Side-chain changes in a nanobody against an antibiotic biosynthesis monooxygenase

The target is an antibiotic biosynthesis monooxygenase from Acidimicrobiia, possibly one domain of a larger protein. The site is mostly helical and rich in alanine and methionine, with a strand alongside. All structures and outcomes here are computed, and none has been measured.

Target sequence: MAESIIVTGVIDIDPDQREAAIAATHTVMEATRAEDGCELYVFSADTADQGRFYVSEQWRDQAAMDAHMASPHLAAFMGAMGEFGVKSASLTKWTGATAEKLM

Starting nanobody: QVQLVESGGGLVQAGGSLRLSCAASGFTVSTNPSHWYRQAPGKEREWVAAIFPVFGATHYADSVKGRFTISRDNAKNTVYLQMNSLKPEDTAVYYCNVVVVYSVTDYPEYWGQGTQVTVSA

Computed backbone of the complex, before any changes:
């Protein structure tokens, strides 16, 4: 049985680095969206908290997510995060969900 | 210039333990992501574990979760893979891989030569 993987997260960085972080997220989003099995991959900047970002991901199966976790472009993004003054990062993987399309 | 040297492989009985080491030079492991891969005879190379610079976050393939632990020792510039409760299906050549990150668009990868792990029944 194929089990879609959902990841949700909140990342807090130095607000002064907001624009640099946005630029880096464009790069990793572009590369990640080209991966086989990537169904959703987006970073969202909080409109009120200048240092807060949200991440939403959806993967076809665990194999697709494993390939993503092993990818050089994710590694590059994670290696660069120190330059954004990362204060905290909390990501949660959700498995076993049944999807029902509403539109 | 950049070098990765794996060690610690060997022959072990099922249920046993081994610790693999990946000694790095030419860059620092504390600021660059590291991975372990493995390749069994006749099979494709398989990702095993990752350790990232941000908060030392780690991630594992389902097949090794709970049994393997990736870690690093920044003073020795070395990444480790502690393998416990080994099974015959863990038999493979294990490779260290590091992504040296200069920017989000400049991140060359490096590989070690591999170390053999053989798990007998």
């Amino acid at each position: 049985m194929a089990e879609s993987i959902i990841v949700t997260g909140v990342i807090d960085i130095d607000p002064d680095q907001r624009e640099a972080a946005i630029a880096a997220t464009h790069t990793v989003m572009e590369a990640t969206r080209a991966e086989d099995g990537c169904e959703l991959y987006v970073f969202s900047a909080d409109t009120a908290d200048q240092g807060r970002f949200y991440v939403s991901e959806q993967w076809r199966d665990q194999a697709a997510m494993d390939a993503h976790m092993a990818s050089p472009h994710l590694a590059a993004f994670m290696g660069a995060m120190g330059e954004f003054g990362v204060k905290s990062a909390s990501l949660t993987k959700w498995t076993g969900a049944t999807a029902e399309k509403l539109m | 210039q950049v070098q990765l040297v794996e060690s610690g492989g060997g022959l072990v009985q099922a249920g046993g333990s081994l610790r693999l080491s990946c000694a790095a030079s030419g860059f620092t492991v504390s600021t660059n992501p590291s991975h372990w891969y493995r390749q069994a005879p006749g099979k494709e190379r398989e990702w095993v574990a990752a350790i990232f610079p941000v908060f030392g976050a780690t991630h594992y393939a389902d097949s090794v979760k709970g049994r393997f632990t990736i870690s690093r020792d920044n003073a020795k510039n070395t990444v480790y893979l502690q393998m416990n409760s080994l099974k015959p299906e863990d038999t493979a050549v294990y490779y260290c891989n590091v992504v040296v990150v200069y920017s989000v668009t400049d991140y060359p990868e490096y590989w070690g030569q591999g170390t053999q792990v053989t798990v007998s029944a």

Numbering is sequential along each chain, with no antibody scheme. Initially, the nanobody's CDR loops and framework cover the target from Asp66 to Met81. CDR2 also reaches the strand around Ser88, and CDR3 reaches Ala24 and Thr27. Each variant is built on the running best and compared with it.

P108E is predicted to be advantageous and is kept. Neither residue at this CDR3 position touches the target steadily, but binder Val104 gains target Phe77 and binder Phe55 gains Lys87, while binder Tyr107 loses His73. Removing proline's backbone constraint may let the loop settle differently.

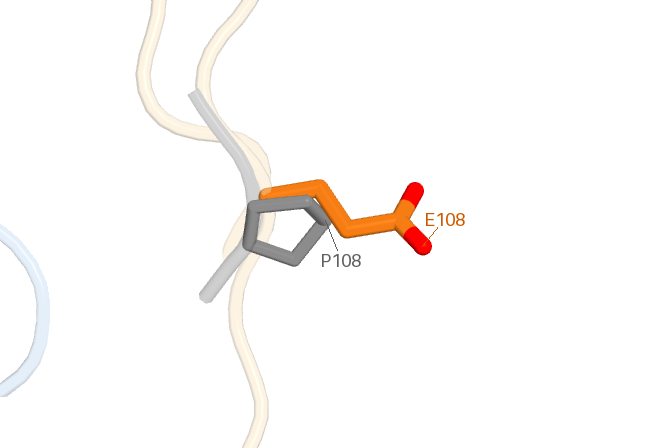
P108E, with the old side chain gray and the new one orange; target residues, blue in close-ups, are too distant to appear here. These views use one predicted model apiece and draw its polar contacts as dashes; only those that persist from model to model count as bonds in the text.

F55L with A57S scores above the running best, and both changes carry forward. In CDR2, leucine holds target Val86, Ser88 and Ala89 while giving up Lys87, so an aromatic ring seems unnecessary there. Ser57 grazes target Met78, where alanine had no steady contact. Either change could account for the gain.

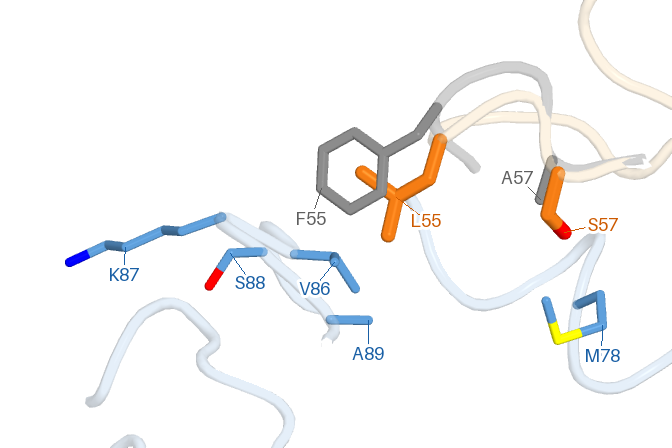
F55L and A57S with target Met78 and Val86 through Ala89.

V101Y is expected to reduce affinity sharply. Tyrosine keeps this CDR3 valine's contacts with target Ala76, Gly79 and Ala80 and adds a hydrogen bond to Glu83, but binder Pro33 loses Gly79. Such small target residues allow a close approach, which a bulky ring probably obstructs.

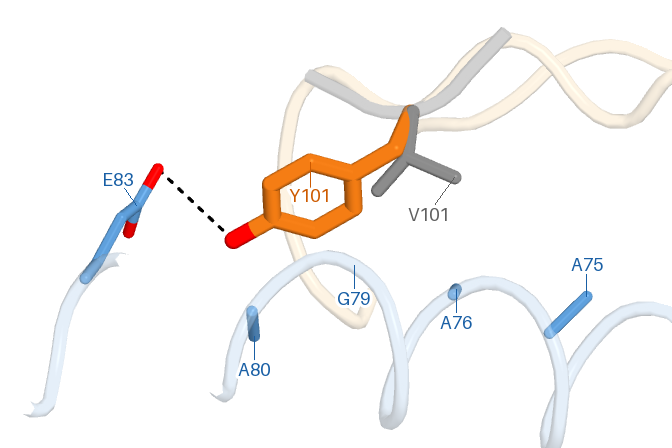
V101Y with target Ala76, Gly79, Ala80 and Glu83.

For P33F with Y107T, the predicted effect is strongly negative. Previously, Pro33 in CDR1 lay against target Ala75 and Gly79, and Tyr107 in CDR3 against Pro72 and Ala76. The variant cannot be placed reliably, so crowding at 33 and lost coverage at 107 are only possibilities.

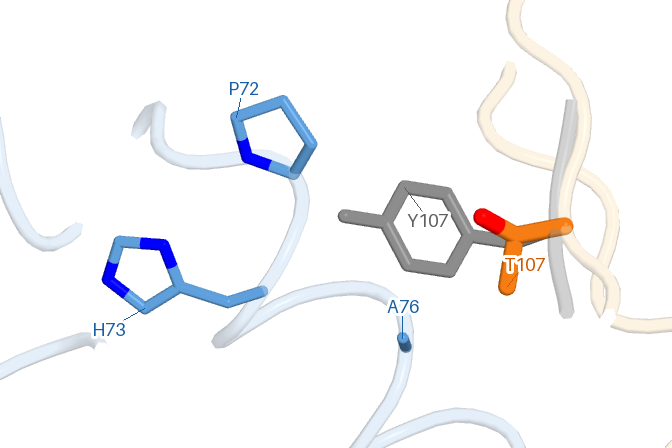
Y107T laid onto the earlier pose, with target Pro72, His73 and Ala76.

P33I with V104N scores far below the running best, and its binding geometry is uncertain. Isoleucine replaces the compact proline beside target Gly79, while asparagine puts a polar amide where valine met target Ala24, Thr27 and Phe77. Either could disturb the fit.

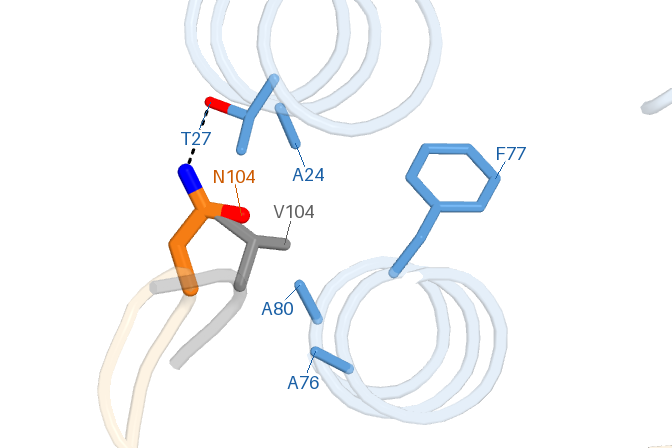
V104N with target Ala24, Thr27 and Phe77.

Y102K is predicted to be tolerated, with no clear gain, and is not kept. Neither tyrosine nor lysine at this CDR3 position makes a lasting target contact, which may be why such different chemistry matters so little.

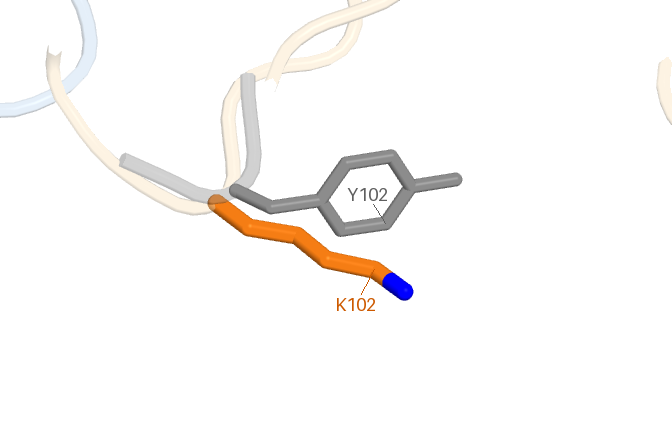
Y102K, with no target residue close enough to draw.

H35K scores about level with the running best, which stays unchanged. The CDR1 histidine rests against target Ala70, whereas lysine donates a hydrogen bond to that residue's backbone. The cost of partly burying a charge may offset the new bond.

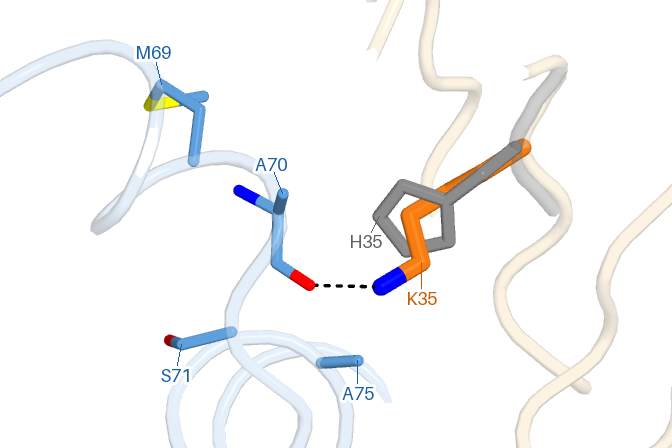
H35K with target Met69, Ala70, Ser71 and Ala75.

S34F with V101I is inferior by the score. Binder position 34 has no steady contact before or after. Isoleucine retains target Ala76 and Gly79 but loses Ala80, and binder Pro33 again loses Gly79. This suggests limited room at 101, although the new phenylalanine may share the blame.

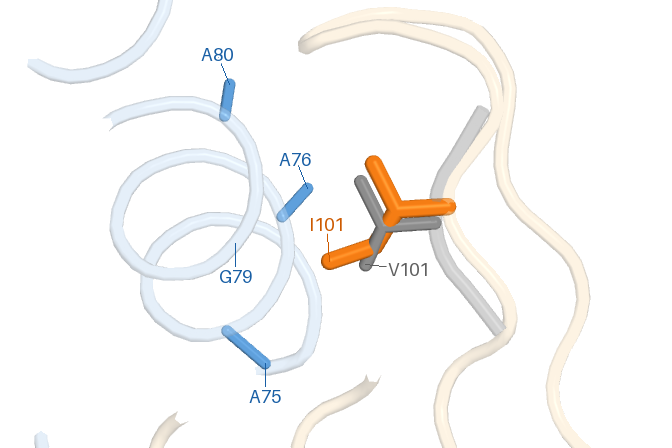
V101I with target Ala75, Ala76, Gly79 and Ala80.

T31S with H59W is expected to reduce affinity. Binder residue 31 only brushes target Gly79 in either form. In CDR2, tryptophan keeps histidine's contact with target Met69 and adds Met65. That looks like a reasonable hydrophobic match, so the contacts do not readily explain the decline.

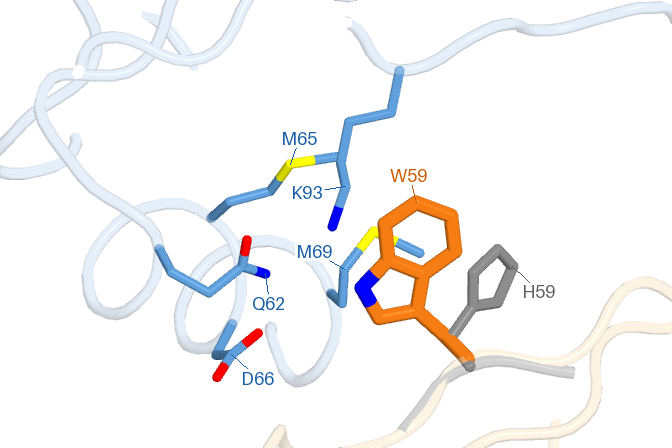
H59W with target Met65, Asp66 and Met69.

A50M with V104I is predicted to be very damaging. Methionine reaches target Met69, which alanine did not, and isoleucine adds target Ala80 to valine's contacts. Meanwhile binder Pro33 loses Gly79 and binder Glu109 loses Pro72. Extra bulk at either position may shift the nanobody at the expense of existing contacts.

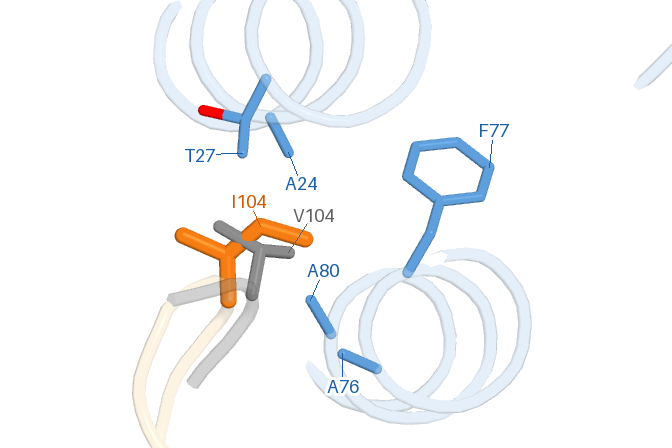
V104I with target Ala24, Thr27, Phe77 and Ala80.

The predicted effect of H35L is neutral, and histidine stays. Leucine only skims target Met69 and Ala70, while framework Tyr37 gains packing against Ala70. With histidine, lysine and leucine all comparable, binder position 35 appears permissive.

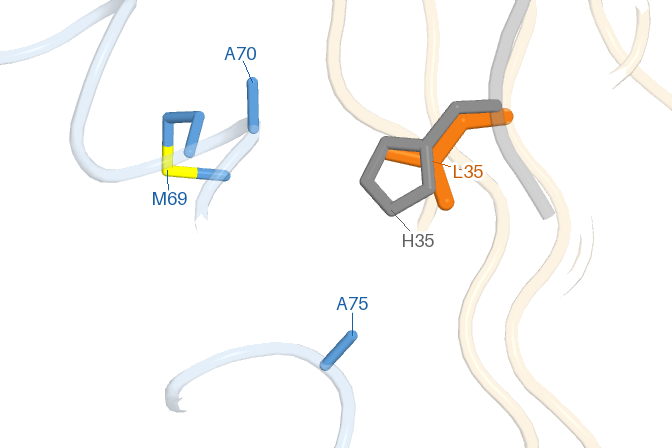
H35L with target Met69, Ala70 and Ala75.

F52L with L55I is far inferior by the score and yields no dependable pose. Binder Phe52 had contacted target Met69, Leu74 and Met78, and binder Leu55 had met Val86, Ser88 and Ala89. Aromatic rings pair well with methionine, so losing the ring is a plausible cause, but branching closer to the backbone at 55 could also matter.

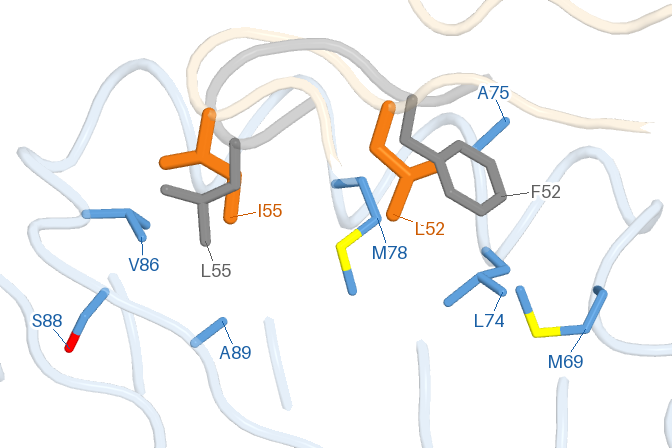
F52L and L55I with target Met69, Leu74, Met78, Val86, Ser88 and Ala89.

S34A with Y102R is expected to enhance affinity and becomes the running best. Binder position 34 still has no steady contact, while arginine, unlike tyrosine, lightly touches target Glu83. Binder Tyr37 settles against Ala70 and binder Val54 against Gly82, and binder Asp62 leaves Gln62. Charge attraction might help, but lysine at 102 gave no gain, so arginine's particular shape or an internal effect of Ala34 may be responsible.

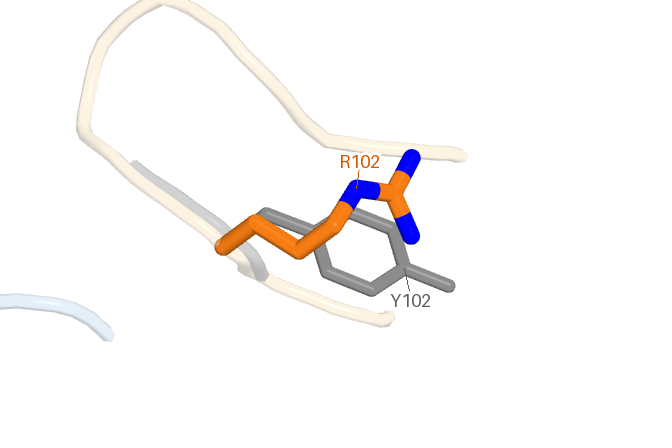
Y102R, with no target residue near enough to show.

R102L with V104T scores far below this new running best. Leucine loses the light touch on target Glu83, and threonine keeps target Ala24 but loses Thr27 and Phe77. Threonine is about valine's size, so its hydroxyl may suit this largely nonpolar patch poorly, though the two changes cannot be separated.

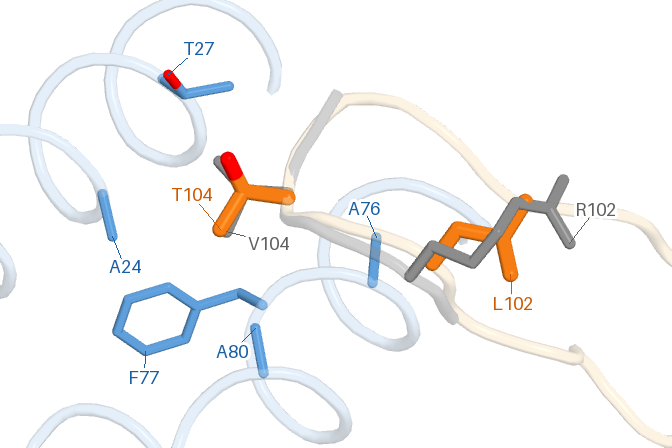
V104T and R102L with target Ala24, Thr27 and Phe77.

V101W with Y107R is predicted to be severely damaging, with no trustworthy placement of the nanobody. Tryptophan is probably too large for valine's space against target Ala76 and Gly79, in keeping with the other enlargements at 101. Arginine also removes the aromatic face that lay on target Pro72.

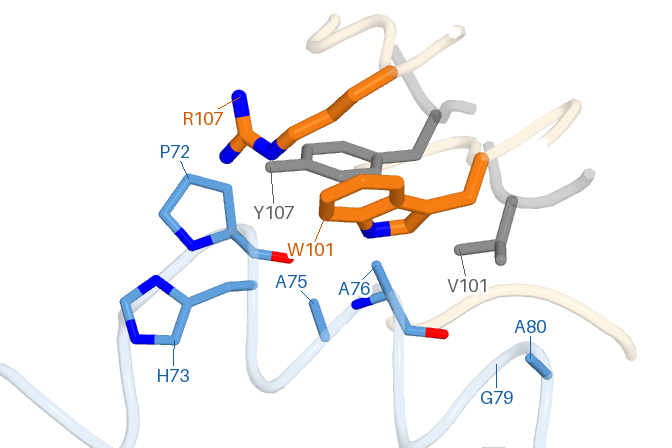
V101W and Y107R laid onto the earlier pose, with target Pro72, Ala76 and Gly79.

E109K alone is expected to reduce affinity greatly. This CDR3 glutamate rested against target Pro72, and reversing its charge leaves the pose unresolved. A contact with proline does not explain a charge preference, so the cause may lie in loop shape or broader electrostatics.

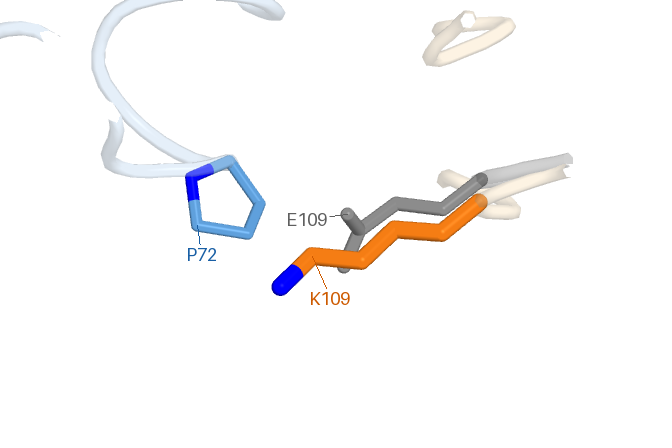
E109K laid onto the earlier pose, with target Pro72.

The predicted effect of V99R is strongly negative. Valine in CDR3 sat against target Ala75, whereas arginine makes only glancing contact with Ala70, Ser71, Pro72 and Ala75. Binder Val54 also loses Gly82, and binder Glu109 loses Pro72. A long, charged side chain seems a poor match for this close nonpolar contact.

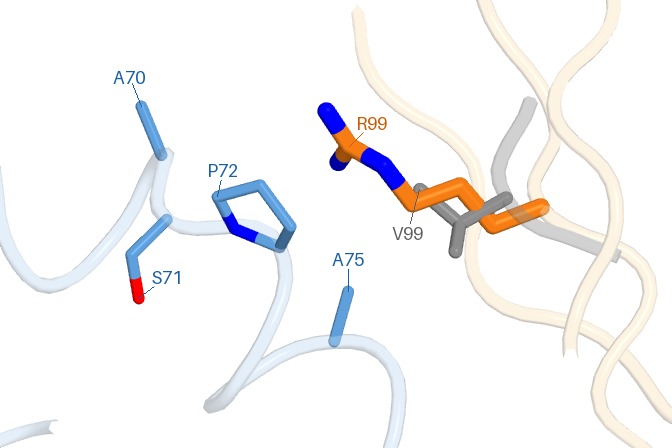
V99R with target Ala70, Ser71, Pro72 and Ala75.

R102I with V104P is much inferior by the score. Isoleucine gives up target Glu83, and proline keeps target Ala24 but trades Thr27 and Phe77 for Ala80. Proline may reshape the CDR3 tip, although the loss of arginine could contribute too.

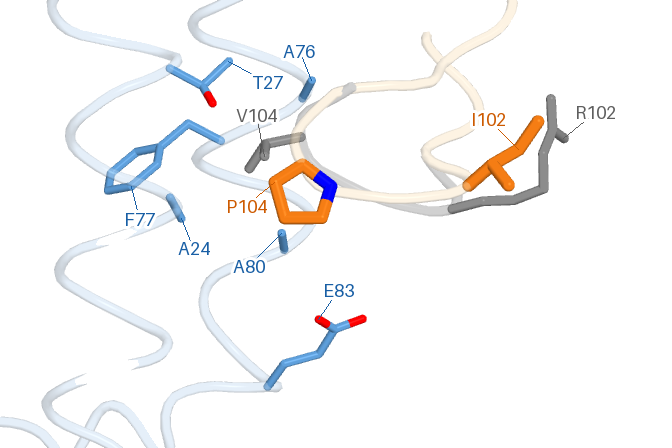
V104P and R102I with target Ala24, Thr27, Phe77, Ala80 and Glu83.

V104A with E109M scores below the running best. Alanine retains target Ala24 but seems too short to reach Thr27 and Phe77. Methionine preserves glutamate's contact with target Pro72 without its charge, so either change could carry the cost.

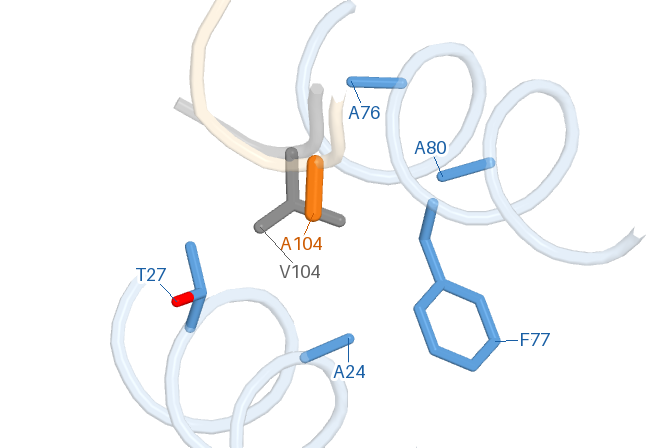
V104A with target Ala24, Thr27 and Phe77.

The overall best is the variant that added S34A and Y102R to P108E, F55L and A57S. It scores far above the start, and its interface is predicted with confidence.

Final nanobody: QVQLVESGGGLVQAGGSLRLSCAASGFTVSTNPAHWYRQAPGKEREWVAAIFPVLGSTHYADSVKGRFTISRDNAKNTVYLQMNSLKPEDTAVYYCNVVVVRSVTDYEEYWGQGTQVTVSA

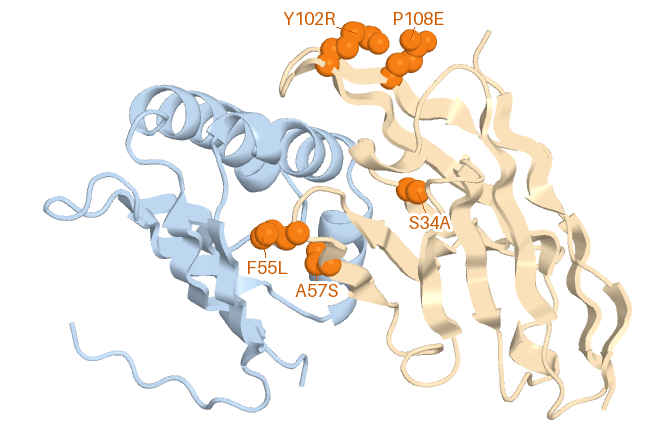
The final complex, with the target pale blue, the binder pale orange and the side chains that differ from the start as orange spheres.

The predictions favor compact nonpolar side chains against this target's helices: binder Val99 on Ala75, Val101 on Ala76 and Gly79, Pro33 on Ala75 and Gly79, and Val104 on Ala24, Thr27 and Phe77. The favored design also keeps aromatic Phe52 against target Met69 and Met78, Tyr107 and Glu109 against target Pro72, and aliphatic Leu55 along the strand. Framework Tyr37 and Trp47 cover the area around target Ala70, though neither was varied.

By the same predictions, the clearest things to avoid are a large ring at binder position 101, arginine at 99 and lysine at 109. Replacing Pro33, Phe52, Val104 or Tyr107 also looks risky, but that evidence comes from paired changes. Position 35 is forgiving, and the predicted gains mostly involve positions with little direct contact. The modelled preference is to preserve the close central fit and explore its edges, since an added contact or hydrogen bond does not by itself make a better design.